Mutating a minibinder against an AfsR/SARP family regulator

The target is an AfsR/SARP family transcriptional regulator from Cellulomonas.

Target sequence: MRYGVLGPVELVTAEGAEPVRGSRQRALLAVLLAHRGALVPRERLIAALWPEGPPPSAEHTLHSHASRVRALVGPDLRAVPGGYRLDPQDLDADRFDRAVREAARAAQEAAAVLTDALALWRGPAFGAEADLPEVQAEAERDRK

Starting binder: MTEKQLKILEEAEERADVPLLEIIKSFRKVGQKWAENPNISEEEKKEIFKKLMKKFFEGVKKINKIMEEAEEEIKKQ

Predicted starting complex, target first:
Amino acid sequence: MRYGVLGPVELVTAEGAEPVRGSRQRALLAVLLAHRGALVPRERLIAALWPEGPPPSAEHTLHSHASRVRALVGPDLRAVPGGYRLDPQDLDADRFDRAVREAARAAQEAAAVLTDALALWRGPAFGAEADLPEVQAEAERDRK
Amino acid sequence: MTEKQLKILEEAEERADVPLLEIIKSFRKVGQKWAENPNISEEEKKEIFKKLMKKFFEGVKKINKIMEEAEEEIKKQ
């Protein structure tokens, strides 16, 4: 499974790149990818999914959305004590940053490597989810 | 390597992160700009990329100078 956040959030499988169609599932993925490899507490995920206030059964509804996302991404998504964690094996933002770092270390072929890295971009990082508070720091790395 | 020498190296690596992160930031801005503006001509892309590569190599120079100065200070220990 490969993930794209250098534009609208997308999942890339053997069958091709697909946008995440459900807005709640897309927001859940965006927050987890912005904090990849780390526990995101349930209360933070609930706040991101329902910024104007959670529904009465917010934790049950969050679990339902997480189950739907897990059906898409498999074991990369883990329920852990206190919340959820996503461990992507391949993320375009990580590939981009790694390509720039490697080019800086070995400058002789930097132009070709950096051209390929620039082609990873499909739009603003995290697309519609760039403004979520839990995503903003990661989405805005290139604005400051 | 002594504890003093290791500290010198670690502080140099932290300082070198600054120009490295500025390089990354510059490339991220252009990547997003190109993706948002699909009608940018190939000629304009080439000019933008030339400016980016100048910034890239100036950043690499700063990184190399920081690390060379740290090596010299380690030799004095």

All structures and effects described here come from computation, and none was measured by experiment.

What happens when the binder's first helix receives R28V and Q32N? Predicted binding is greatly reduced. R28 lay against the target's F96, W121 and D142 and formed a salt bridge with D97, while Q32 touched W121 and P124. The mutant has no reliable placement, perhaps because shorter, neutral side chains cannot span this site. The starting binder remains the working design.

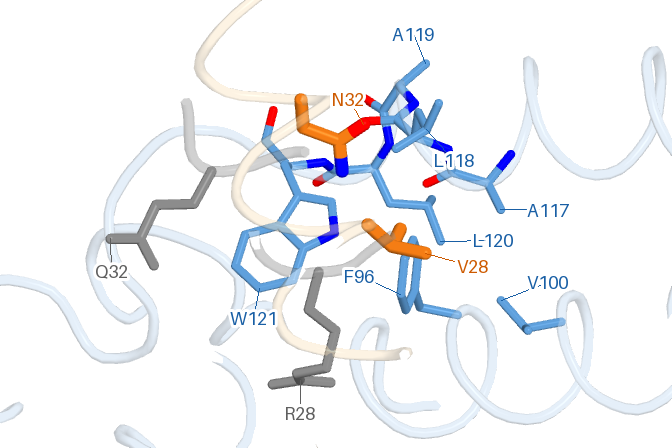
R28V and Q32N overlaid on the earlier pose near F96 and W121, with old side chains gray, new ones orange and target residues blue. Throughout, dashed lines are the polar contacts of just the one model drawn; the text counts only contacts that most of the models share.

How do L21V and M53S fare? They are expected to reduce affinity. L21 only grazed the target's R101, but M53, in the second helix, covered A110, A111 and L114. Neither replacement keeps a steady contact, and leaving that nonpolar patch uncovered is the likelier cost.

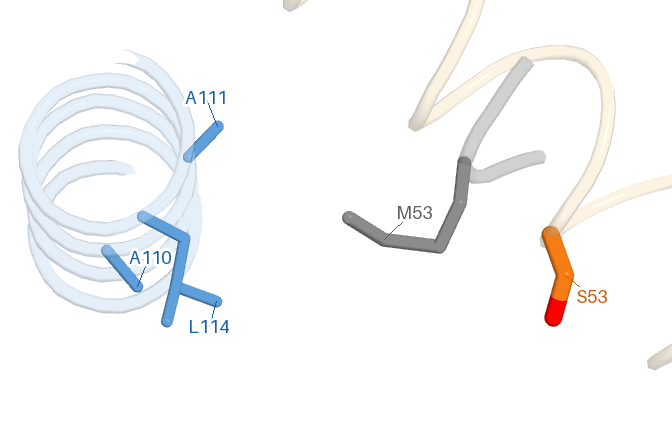
M53S with the target's A110, A111 and L114.

What about I24W with F56L? This pair is predicted to destabilize the complex severely. I24 rested on the target's V100 and R101, and F56 spread over A103, A104, A110 and L114. No dependable pose remains. Tryptophan may crowd the first site, or leucine may underfill the second.

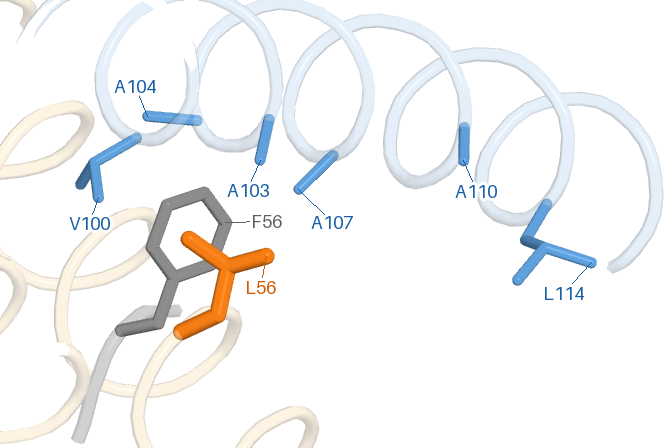
F56L with the target's A103, A104, A110 and L114.

What follows from Q32R and K55Q? Predicted binding is greatly improved. R32 keeps the glutamine's contacts with the target's W121 and P124 and adds a salt bridge to D142, despite the nearby positive R143. The binder's F49 also gains contact with the target's L114. Position 55 has no steady contact before or after, so the new charge pair is the probable explanation. Both mutations enter the working design.

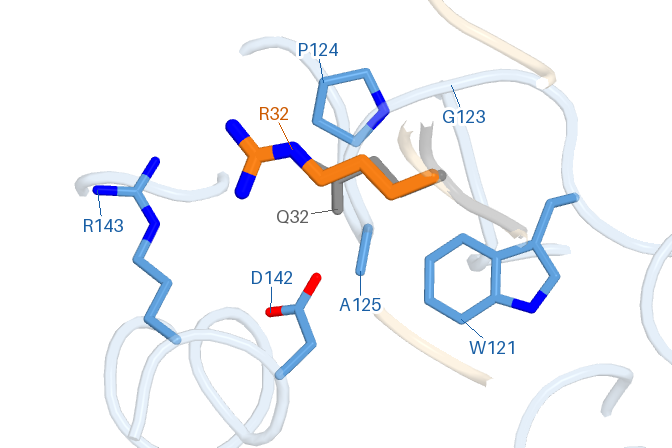
Q32R with the target's W121, P124, D142 and R143.

How does this design respond to F27Y and A35V? The mutant is far inferior by the score. F27 sat among the target's hydrophobic F96, L114 and L118, and A35 against W121 and R122. The binder cannot now be placed with confidence. Either the added hydroxyl or the branched valine could disturb a close fit.

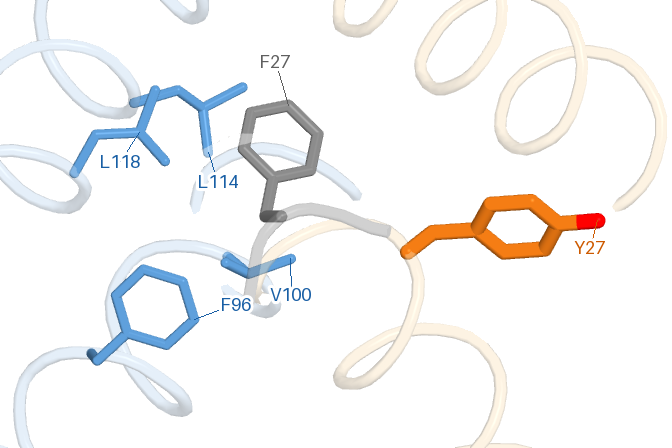
F27Y overlaid on the earlier pose with the target's F96, L114 and L118.

And if A35L is paired with F56L? Predicted binding is sharply reduced, with no trustworthy pose. Leucine may be too large beside the target's W121 and R122, yet too small to replace a ring over A103 and A104. Both positions have appeared in damaging pairs, so the blame cannot be divided.

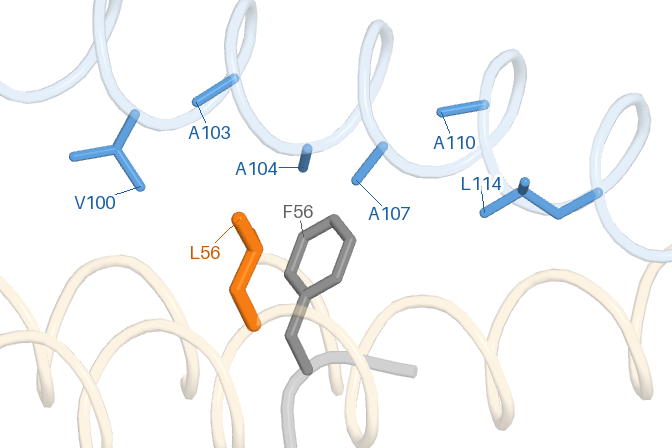
F56L beside the target's A103, A104 and L114.

What do I24Y and W34L do? They are predicted to be very damaging. One puts an aromatic ring where isoleucine met the target's V100 and R101, and the other removes the broad ring that lay on L118. The pose becomes uncertain, possibly through crowding at one site and lost packing at the other.

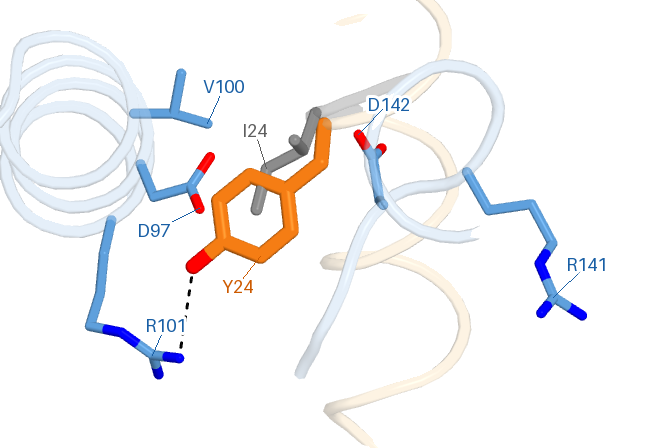
I24Y with the target's D97, V100 and R101.

What is the effect of K25E with E36F? Affinity is expected to fall steeply. K25 touched the target's K144, and E36 touched P124. The mutant finds no convincing pose, and these modest contacts do not explain why, although a glutamate at 25 might be repelled by the target's nearby D142.

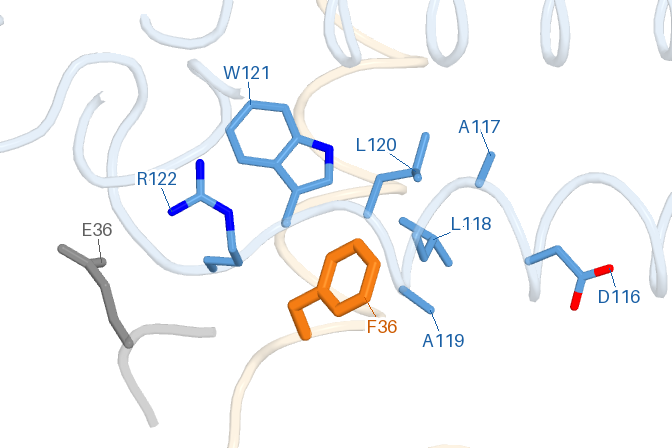
E36F overlaid on the earlier pose near the target's L118, W121 and R122.

How do R28H and F56V compare? They are much inferior by the score. In the working design, R28 stretches along the target's F96, W121, R141 and D142. Histidine lacks that reach and is mostly uncharged, while valine offers far less surface than F56 did to the alanine-rich patch. Either could account for the unsettled pose.

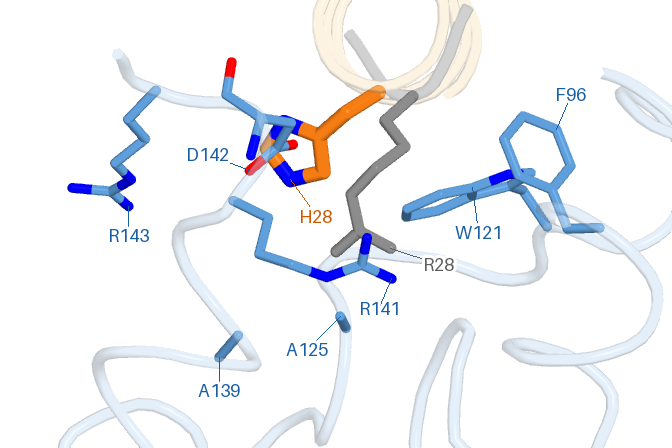
R28H overlaid on the earlier pose with the target's F96, W121, R141 and D142.

What if R28M comes with R32G? The complex is predicted to be strongly destabilized, and its arrangement is unclear. Methionine is long but neutral. Glycine gives up the packing on the target's W121 and P124 and the salt bridge to D142, and it also tends to weaken helices.

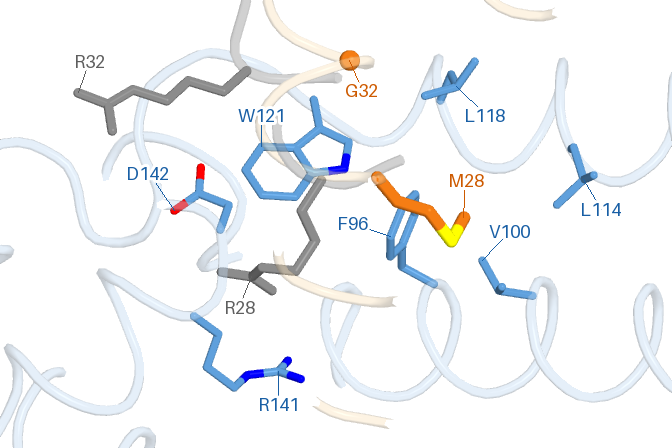
R28M and R32G overlaid on the earlier pose near the target's F96, W121 and D142.

Do R28A and R32T behave differently? Predicted binding is again greatly reduced, without a credible pose. Both arginines are gone even though no glycine is introduced, which suggests that their length and charge matter around the target's W121 and D142.

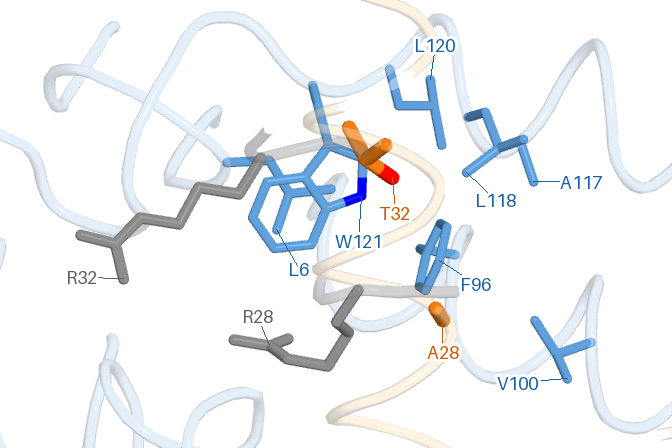
R28A and R32T overlaid on the earlier pose near the target's F96, L118 and W121.

What comes of E36D and V60A? They are expected to reduce affinity. The shorter side chains still touch the target's P124 and A104, respectively, but packing shifts elsewhere. The binder's I24 trades the target's R101 for D97, F49 loses L114, and M67 picks up R105. No single change clearly explains the loss.

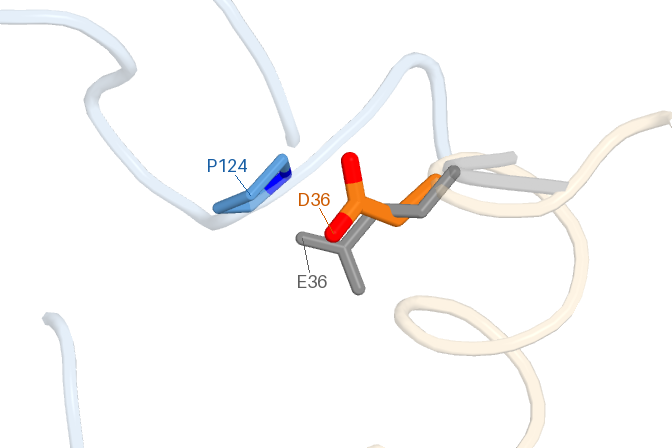
E36D with the target's P124.

What about K25R and F49Y? This mutant is predicted to be highly damaging. R25 still meets the target's K144. Y49 stays on L118 and forms a hydrogen bond to the backbone of A111, but no longer packs against A111 or L114, and the binder's M53 loses A110 and A111. The hydroxyl may disrupt this nonpolar region, though K25R could contribute.

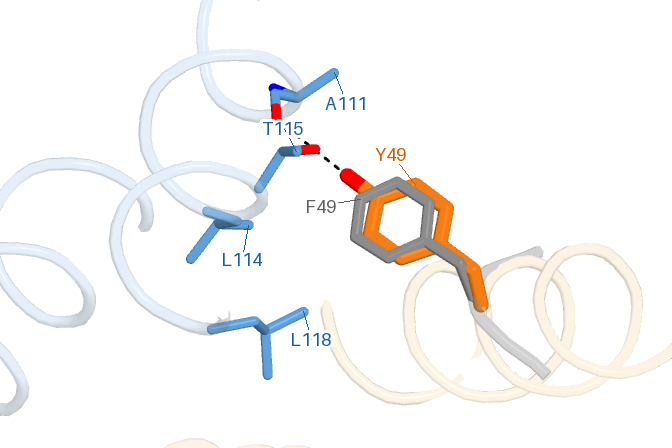
F49Y with the target's A111, L114 and L118.

How does F57M combine with V60A? Predicted binding is essentially unchanged, and the working design stays as it is. F57 only brushed the target's A107, so methionine gives up little by making no steady contact, and A60 still reaches A104. This tolerance points to E36D as the likelier problem in the earlier pair containing V60A.

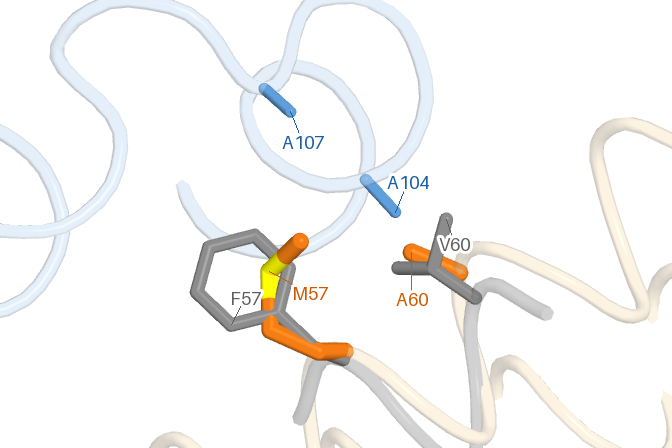
V60A and F57M with the target's A104 and A107.

What happens with F27Y and F49S? The pair is predicted to be tolerated, with no gain to carry forward. Y27 keeps the contacts with the target's F96, L114 and L118, which casts suspicion on A35V in the earlier F27Y mutant. S49 has no steady contact, and the binder's M53 loses A110 and L114. The contacts do not explain why these losses cost so little.

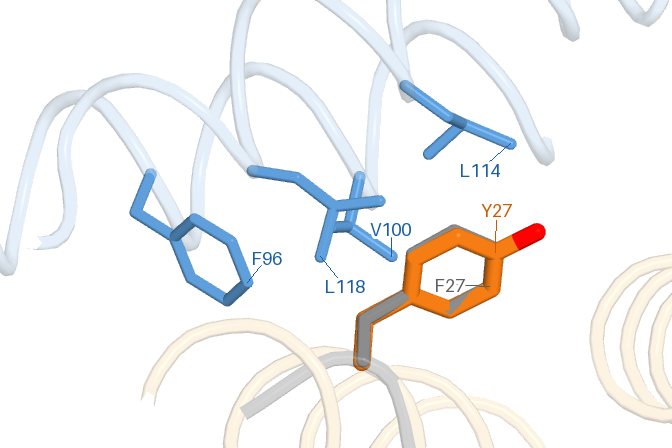
F27Y with the target's F96, L114 and L118.

What results from I24W with K25Q? Predicted binding is greatly reduced, and the binder shifts. W24 leaves the target's V100 and R101 for L6, A93, F96, W121 and R141, and hydrogen-bonds to the backbone of A139. Q25 bonds to the backbone of R141, while the binder's R28 loses F96 and R141. The tryptophan seems to gain its contacts by displacing a more favorable arrangement.

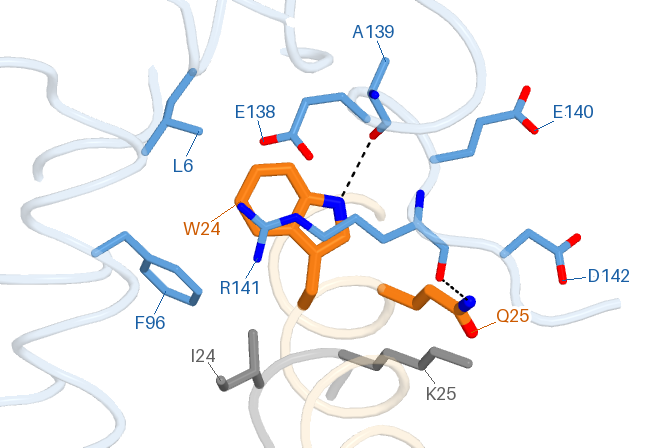
I24W and K25Q with the target's L6, F96, A139 and R141.

How do R28E and G31F fare? They are predicted to destabilize the complex heavily, leaving no reliable pose. Glutamate brings a negative charge near the target's D142. Phenylalanine adds a ring where glycine just skimmed L118 and W121, probably with little room to spare.

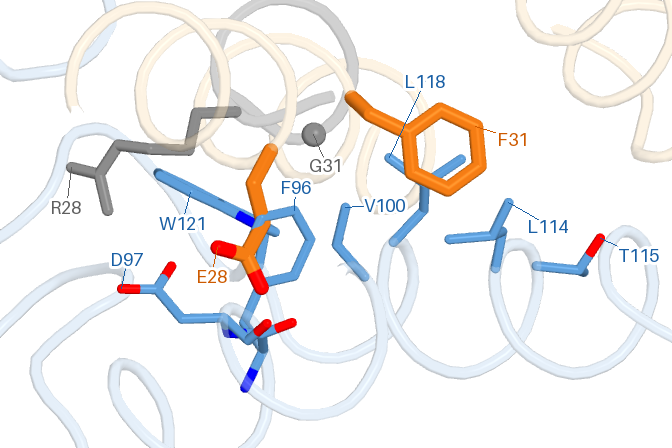
R28E and G31F overlaid on the earlier pose near the target's F96, D97, L118 and W121.

What do S26A and Q55E change? Predicted binding stays about the same, and neither is adopted. These positions make no steady target contact before or after, which probably explains their tolerance. The binder's K29 loses its contact with the target's D142 at no evident cost.

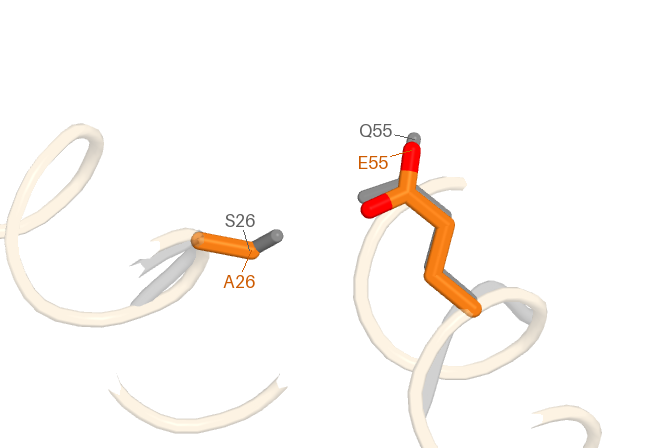
S26A and Q55E, with no target residue close enough to be drawn.

What is the effect of D17E with K33F? The pair is expected to enhance affinity. D17 had no steady contact, whereas glutamate, one carbon longer, forms a salt bridge with the target's R101. Position 33 makes no lasting contact as either residue, so the added reach at 17 is the more plausible cause. Both mutations join the working design.

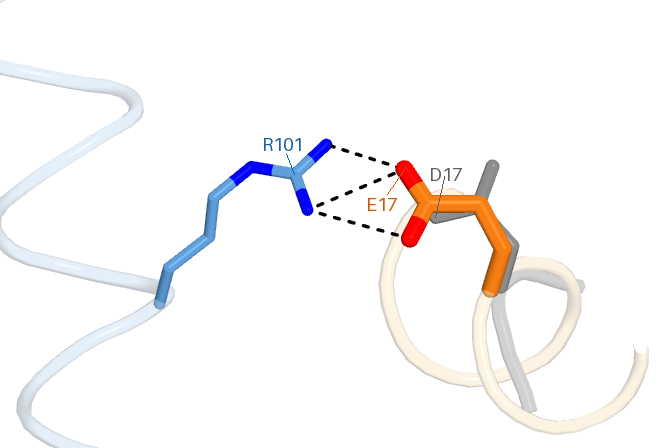
D17E with the target's R101.

This is the best design overall. It carries D17E, Q32R, K33F and K55Q, has a confidently modelled interface, and is far superior to the start by the score.

Final binder: MTEKQLKILEEAEERAEVPLLEIIKSFRKVGRFWAENPNISEEEKKEIFKKLMKQFFEGVKKINKIMEEAEEEIKKQ

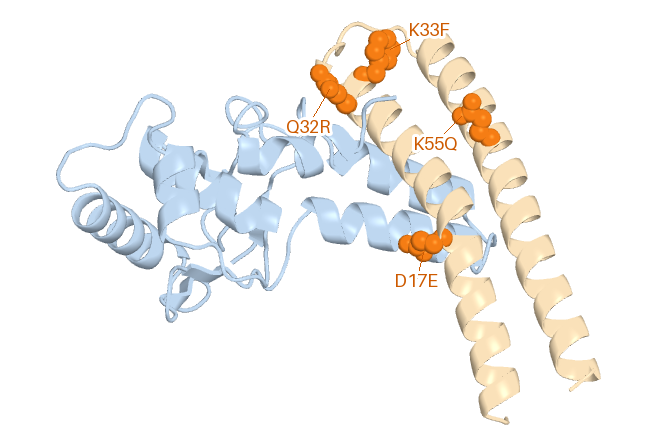
The final complex, with the target pale blue, the binder pale orange and side chains that differ from the start as orange spheres.

The predictions favor a hydrophobic center bordered by long, charged side chains. On the binder, that means an aromatic residue at 27 against the target's F96, L114 and L118, with W34 also on L118, and M53 and F56 over the alanine-rich surface around A110. At the borders, they favor arginines at 28 and 32 beside the target's W121 and D142, and glutamate at 17 reaching R101. Binder positions 26, 55, 57 and 60 appear more forgiving, and 49 accepts serine alongside F27Y.

The predictions argue against aromatic rings at binder position 24, added bulk at 31 or 35, smaller residues at 53 or 56, and replacing either arginine. They also support keeping K25 and E36 and avoiding tyrosine at 49. Because every mutant carried two mutations, these preferences for individual positions remain inferences.